Target, an MbcA/ParS/Xre family antitoxin from Pseudomonadaceae: MGSADGYLSAAMSLQASEVFCRLVETLDALLELYEGDLEGALRWLTAPNVVLANERPVELLATEAGTRAVQQAIHAIEYGLPV

Starting antibody Fv: VH: QVQLVQSGAEVKKPGASVKVSCKASGYTFTIKQISWVRQAPGQGLEWMGVIIDEDSTHYAQKLQGRVTMTTDTSTSTAYMELRSLRSDDTAVYYCARFSRMRLGVWGQGTTVTVSS VL: DIQMTQSPSSLSASVGDRVTITCRASEDIDSFLSWYQQKPGKAPKLLIYAADRLETGVPSRFSGSGSGTDFTLTISSLQPEDFATYYCQQGLSGITFGQGTKLEIK

This is the structural model for those sequences.
């Protein structure tokens, strides 16, 4: 029960949960920005973004560093800031 | 419905400073997320910077070091001060609220003329 | 910096005409594009945001389209009060305006 497979499975499950939380948090911020326009928010999440080196924001959420970059991009849009 | 009301026209000499005020009037709201935009005679619109709240500002790179933006929440007023004025600073200066991807509310503009 | 290029720089039209003004971004700005109307001596007025969303109180004859780098403002049937200068504005990275398009009565 305390095998290496159990530890690896638990670690991967925690990591997937963290990515999901980052996705939900990011989508919430975008829906606020888009005033409830889900199609617009999803379009932004899935399209290459020049501010993010032409990466798709949703793919960047896989890492903490990528998530910080996405959150900074949303913050800049929200407040009209250069990045 | 909120309105942004700006201070009156100013005439300045090169090297001087100008401080333009932008007061929220009509309905009460917190004075924050105020962008400043200027327009030289016969020219387009140029963004100068934003003050998000009393502690958070960001200026256009061209103006860094010459501009200071502040707010006074007790009077619902934002201020923009431009120092070391040059003749090419002659413009109409607008305050506008940036919110949700757009500049939805604008002041009436303040003409600043810089001449020797 | 993201540069915005409008065309034409000026245009003459008659009441009732369909008018199209274009705006091109130097980089892909997704849909973070707004359109403003400015009359002489007045502050700009927001018409369109997020490329195609009509601001509250703006007549339905105004519409916006486009995404990425190429955007269009259309006035379907020009009215006397529509003679003004029009500006586009990108909001993806900072705020940058186009040079403006002056719409004059023919």
């Amino acid at each position: 029960m305390g095998s290496a497979d159990g530890y690896l499975s638990a670690a991967m499950s925690l990591q997937a949960s963290e990515v999901f939380c980052r996705l939900v948090e990011t989508l919430d911020a975008l829906l606020e920005l888009y005033e409830g326009d889900l199609e617009g928010a999803l379009r932004w999440l899935t399209a290459p973004n020049v501010v993010l080196a032409n990466e798709r924001p949703v793919e960047l959420l896989a890492t903490e560093a990528g998530t910080r970059a996405v959150q900074q991009a949303i913050h800049a849009i929200e407040y009209g800031l250069p990045v | 419905q909120v309105q942004l009301v700006q201070s009156g026209a100013e005439v300045k000499k090169p090297g001087a400073s100008v401080k333009v005020s932008c007061k929220a009037s009509g309905y009460t709201f917190t004075i924050k997320q105020i962008s400043w935009v200027r327009q030289a005679p016969g020219q387009g619109l140029e963004w100068m910077g934003v003050i998000i709240d009393e502690d958070s500002t960001h200026y256009a790179q061209k103006l860094q070091g010459r501009v200071t933006m502040t707010t006074d929440t007790s009077t619902s007023t934002a201020y923009m001060e431009l120092r070391s004025l040059r003749s090419d600073d002659t413009a109409v200066y607008y305050c506008a609220r940036f919110s949700r991807m757009r500049l939805g509310v604008w002041g009436q503009g303040t003409t600043v003329t810089v001449s020797s | 910096d993201i540069q915005m290029t409008q065309s034409p720089s000026s245009l003459s039209a008659s009441v009732g005409d369909r008018v199209t003004i274009t705006c091109r971004a130097s980089e892909d700005i997704d849909s973070f594009l707004s359109w403003y109307q400015q009359k002489p001596g007045k502050a700009p007025k927001l018409l369109i945001y997020a490329a195609d969303r009509l601001e509250t109180g703006v007549p339905s004859r105004f519409s916006g389209s486009g995404s990425g780098t190429d955007f269009t403002l259309t006035i379907s049937s020009l009215q006397p009060e529509d003679f003004a200068t029009y500006y586009c504005q990108q909001g993806l990275s900072g705020i940058t305006f186009g040079q403006g398009t002056k719409l004059e009565i023919k």

The site comprises an acidic patch around target E32, E35 and D37, a hydrophobic surface including L33, Y34, W44, V50 and V51, and the C-terminal segment, where a helix ending in I77, E78 and Y79 leads into the G80–V83 tail. Antibody residues are marked heavy or light and numbered sequentially along each chain. All structures, and all judgments of whether binding rises, falls or holds, are computed rather than measured. The starting Fv is the first lead.

Taken together, heavy I52V and light S31W appear binding-neutral in the model. The smaller valine in CDR-H2 still rests against target Y79 and L81. The tryptophan in CDR-L1 lies against target R43 and W44, where serine only grazed the surface, but the pair brings no net gain and is not retained.

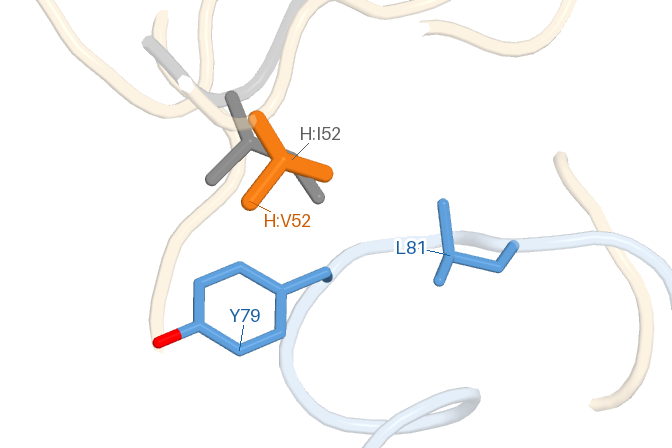
Heavy I52V beside target Y79 and L81, with the old side chain gray, the new one orange and target residues blue. These views use one predicted model apiece and draw its polar contacts as dashes; the description keeps to bonds found in a majority of the models.

Heavy R100L and R102Y with light D28M and L92V are likely to be strongly detrimental to binding relative to the current lead. No reliable complex emerges. In the lead, the CDR-H3 arginines pair with target E35, and heavy R100 also with E32, so removing their charge is a plausible cause. Light L92 also covers target V51 and I77, whereas light D28 only brushes V50.

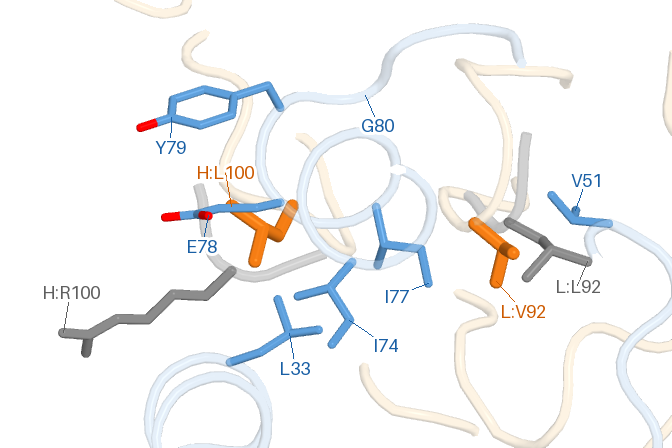
Heavy R100L and light L92V, superposed on the lead's pose, near target L33, V51, I77 and E78.

The next mutant carries heavy I52L and F98L with light F32H and G94S; predicted affinity falls sharply. Its placement is uncertain. Heavy F98 had lain over target E78–G80, and light F32 against Y34, W44 and I77. Reducing both hydrophobic surfaces may be costly, although the changes at heavy I52, beside target Y79, and light G94, beside L81, could contribute.

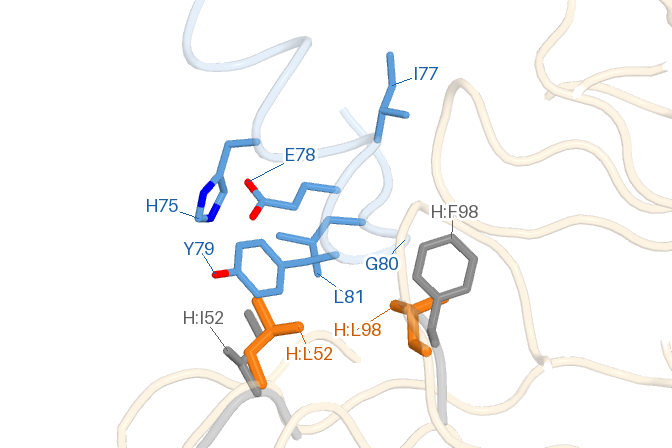
Heavy F98L and I52L, superposed on the lead's pose, near target I77–L81.

With heavy Q33M and light R53Y, predicted binding weakens. The model cannot settle on a binding mode. Tyrosine cannot reproduce the salt bridge from light R53 in CDR-L2 to target D37, and methionine removes a polar amide beside target Y79; either could matter.

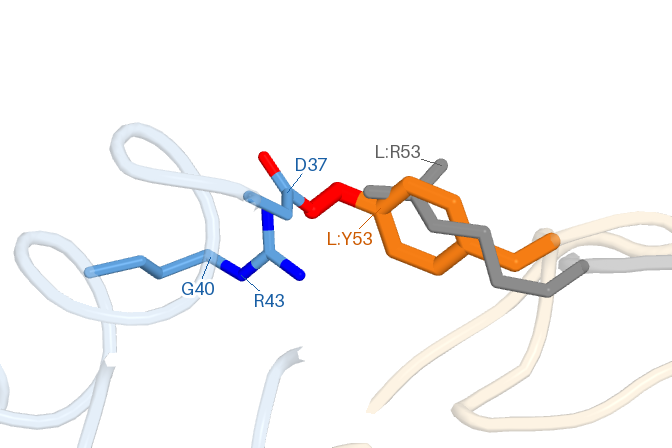
Light R53Y near target D37, G40 and R43.

Combining light F32D, L92D, S93M and I95L greatly weakens computed binding. The geometry is unresolved, but the aspartates replace side chains that covered hydrophobic target residues, including I77, where burying charge should be expensive. The substitutions also alter light S93, which hydrogen-bonded to the target V83 backbone, and light I95, which rested on G80.

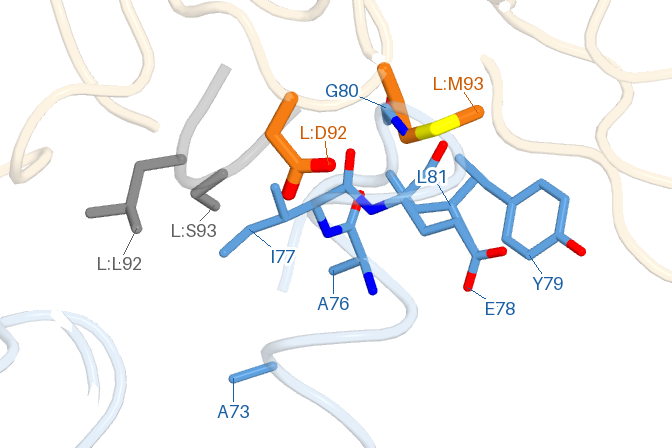
Light L92D and S93M, superposed on the lead's pose, near target A76–L81.

As a group, heavy H58S with light Y49G and L92V appears to disfavor binding in the model. No dependable structure results. Each substitution shrinks a contacting residue: heavy H58 lay on target L81 and P82, framework light Y49 hydrogen-bonded to E35, and light L92 covered V51 and I77. The loss may be cumulative.

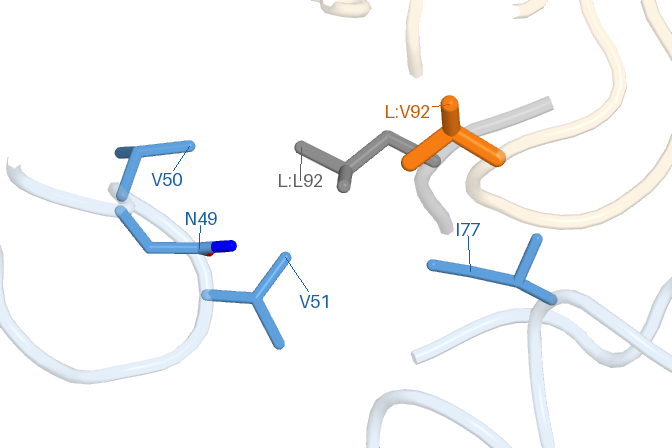
Light L92V near target V50, V51 and I77.

Heavy Q33N and M101T with light S93N are likely to be highly beneficial for binding. The asparagines preserve their predecessors' roles, heavy N33 against target Y79 and light N93 bonded to the V83 backbone. Heavy T101 only skims target L33 and I77, whereas methionine lay against L33 and Y34. Light D30 gains a hydrogen bond to target Y34, and heavy R100 settles against E32, while light F32 leaves W44 and I77 and light Y49 loses its bond to E35. These mixed shifts do not clearly explain so large a gain. This mutant becomes the current lead.

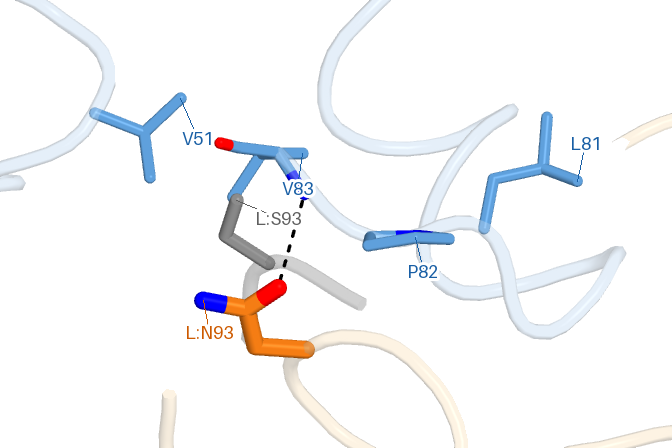
Light S93N near target V51 and L81–V83.

The next mutant adds light A50R and G94V; predicted affinity increases. Alanine scarcely reached target E35, but arginine forms a salt bridge with it, lies against Y34 and hydrogen-bonds to the Y34 backbone, a good match for this acidic edge. Valine trades glycine's backbone hydrogen bond with target L81 for contact with P82. Their contributions are not separable, and both are carried forward.

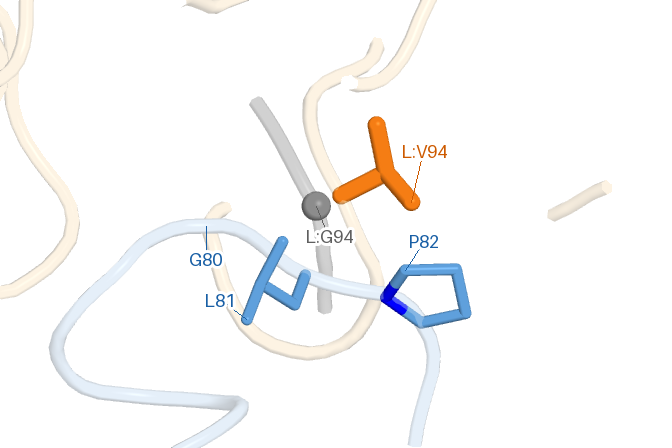
Light G94V near target G80, L81 and P82.

With heavy I52K and T101N and light D28E and F32Y, modelled binding weakens. Heavy N101 hydrogen-bonds to the target I77 and E78 backbone, and light Y32 to Y34 and W44. However, light Y32 and heavy R100 lose contact with target L33, heavy K52 moves from L81 toward H75, and light E28 loosens from V50. The new polar bonds apparently fail to repay the lost hydrophobic contact.

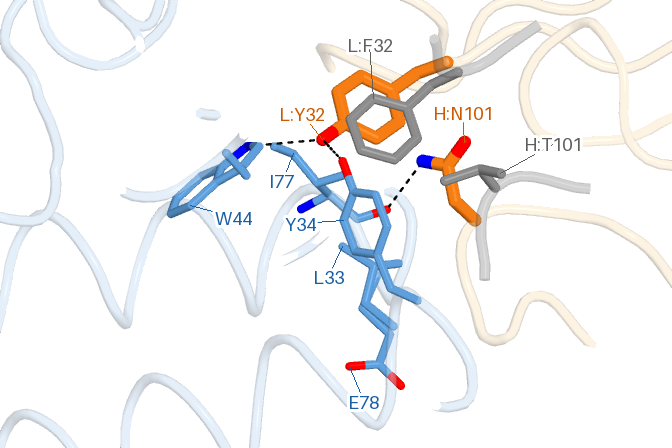
Light F32Y and heavy T101N among target L33, Y34, W44, I77 and E78.

Light F32L with R53E reduces predicted binding. Leucine reaches only target Y34, whereas phenylalanine also spanned L33, W44 and I77. Glutamate puts a negative charge beside target D37 in place of a salt bridge. Both changes are plausible liabilities.

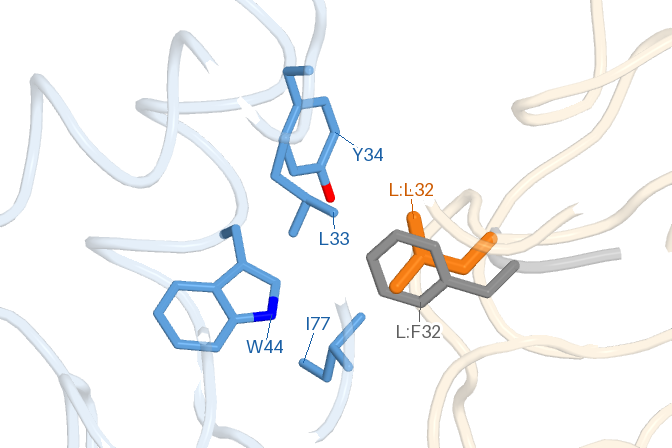
Light F32L among target L33, Y34, W44 and I77.

Together, light N93V and V94S appear to disfavor binding strongly in the model. Light V93 still touches target V83, but its side chain cannot hydrogen-bond to that backbone. Light S94 gives up contact with target P82 and restores the backbone bond to L81. The lost bond to V83 is a reasonable suspect, though it is not isolated here.

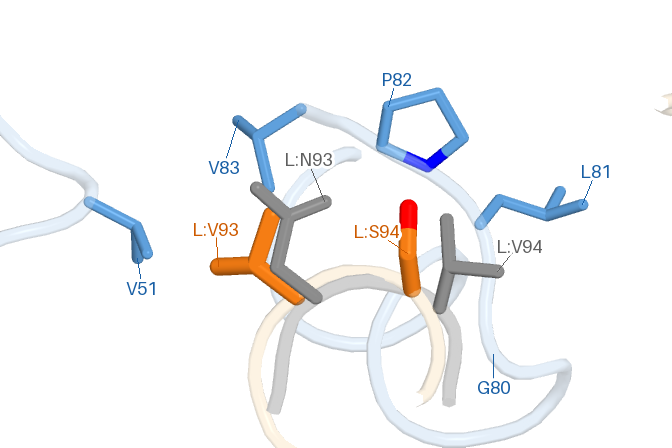
Light V94S and N93V near target V51 and G80–V83.

Heavy T101Q with light R53H is likely detrimental to binding. Glutamine fits more closely against target L33 and I77, but heavy R100 loses L33 and light F32 loses W44, suggesting that the longer side chain disturbs its neighbors. Histidine makes no stable contact, forfeiting the salt bridge to target D37.

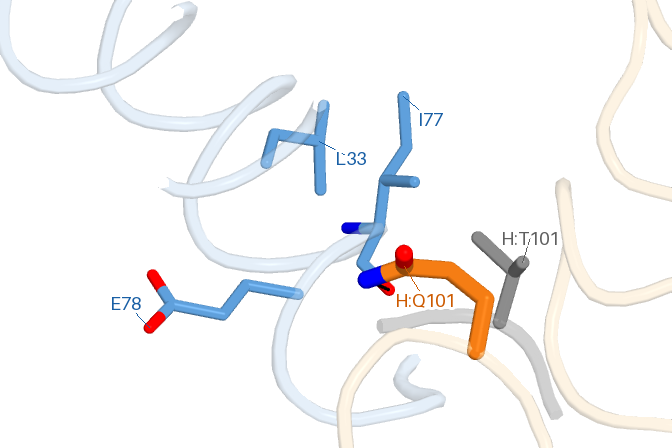
Heavy T101Q near target L33, I77 and E78.

The next mutant combines heavy F98K with light L92M, V94G and I95L; predicted affinity rises. Phenylalanine lay against target Y79 and G80, whereas lysine hydrogen-bonds to the I77 and E78 backbone. A positive group should suit these exposed carbonyls at the helix's C-terminal end. Heavy N33 also gains a bond to the target E78 backbone, and heavy R100 a salt bridge to its side chain. In CDR-L3, light M92 keeps target V51 but releases I77, the restored G94 recovers its backbone bond to L81, and L95 reaches G80. The set becomes the current lead, with no single substitution credited.

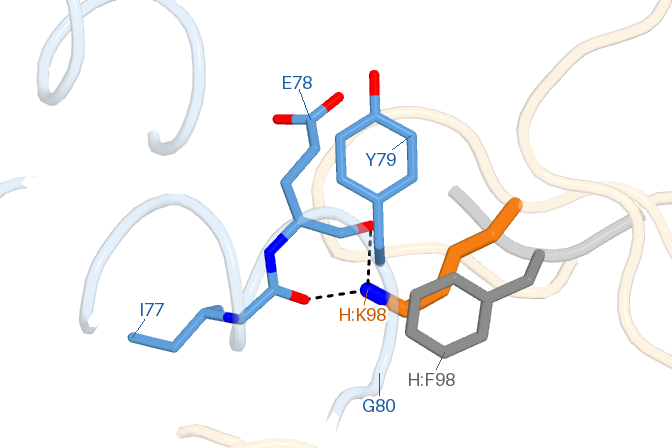
Heavy F98K beside target I77–G80.

With heavy V50N and S99G and light S31D and Y49W, computed binding declines. All replace residues that only grazed the target. Heavy N50 bonds to the target Y79 and G80 backbone, light D31 pairs with R43, and light W49 lies against E35, while heavy G99 remains peripheral. Yet heavy N33 and light R50 lose their bonds to the target backbone, and light R50 sits near the like charge of target R43. These costs seem to outweigh the additions.

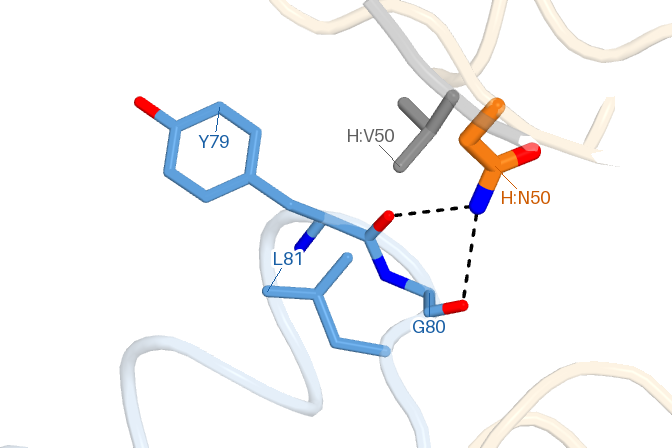
Heavy V50N near target Y79, G80 and L81.

Heavy H58W with light S31L and R53N lowers predicted binding. Tryptophan covers the same target L81 and P82 as histidine, and leucine merely brushes R43. The salt bridge to target D37 disappears, as does the bond from heavy N33 to the E78 backbone, which may account for the decline.

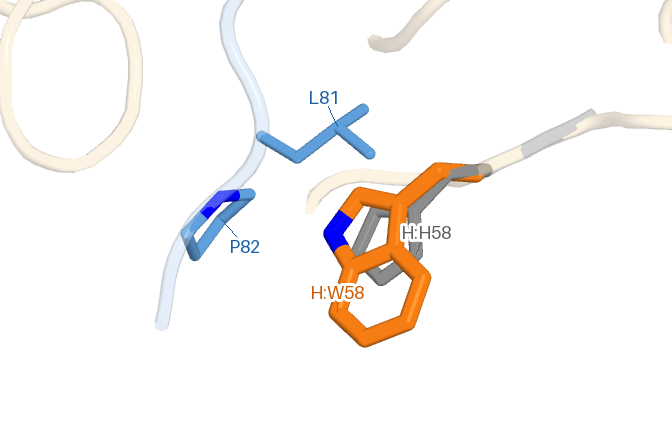
Heavy H58W beside target L81 and P82.

Taken as a pair, heavy R102S and light G94N appear to disfavor binding severely in the model. No trustworthy arrangement is found. Serine cannot maintain the salt bridge to target E35, and asparagine adds bulk where glycine bonded to the L81 backbone. Since valine was accommodated at light 94 in an earlier lead, the lost charge is the likelier cause, though unproven.

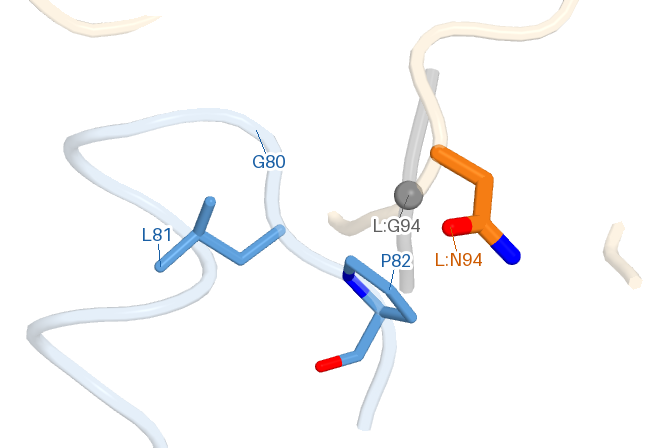
Light G94N near target G80, L81 and P82.

The best design carries heavy Q33N, F98K and M101T with light A50R, L92M, S93N and I95L. It is predicted to bind far better than the starting Fv, with a confidently modelled interface.

Final sequence: VH: QVQLVQSGAEVKKPGASVKVSCKASGYTFTIKNISWVRQAPGQGLEWMGVIIDEDSTHYAQKLQGRVTMTTDTSTSTAYMELRSLRSDDTAVYYCARKSRTRLGVWGQGTTVTVSS VL: DIQMTQSPSSLSASVGDRVTITCRASEDIDSFLSWYQQKPGKAPKLLIYRADRLETGVPSRFSGSGSGTDFTLTISSLQPEDFATYYCQQGMNGLTFGQGTKLEIK

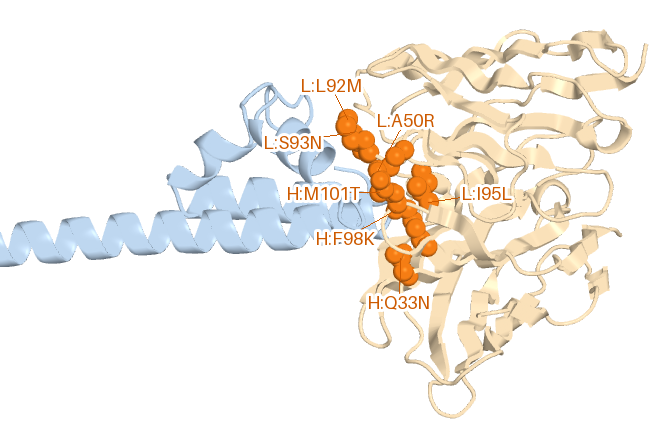
The final complex, with the target pale blue, the binder pale orange and side chains that differ from the start as orange spheres.

The predictions favor positive charge along the target's acidic edge: arginine at heavy 100 for E32 and E78, at heavy 102 for E35, at light 53 for D37, and at light 50 beside Y34. They also favor hydrogen bonding to the target's C-terminal backbone, through heavy K98 and N33 at the helix end and light N93 and the G94 backbone along the tail. The hydrophobic surface is best served by phenylalanine at light 32, against target Y34, W44 and I77, and a nonpolar side chain at light 92, against V51. Heavy I52 and H58 and light L95 cover target Y79–P82, and a compact threonine at heavy 101 sits beside L33. Because substitutions always came in groups, these preferences are inferences. The predictions argue against removing the interface arginines, placing acids beside target D37 or the hydrophobic surface, replacing light F32, and adding peripheral contacts at the expense of existing backbone hydrogen bonds.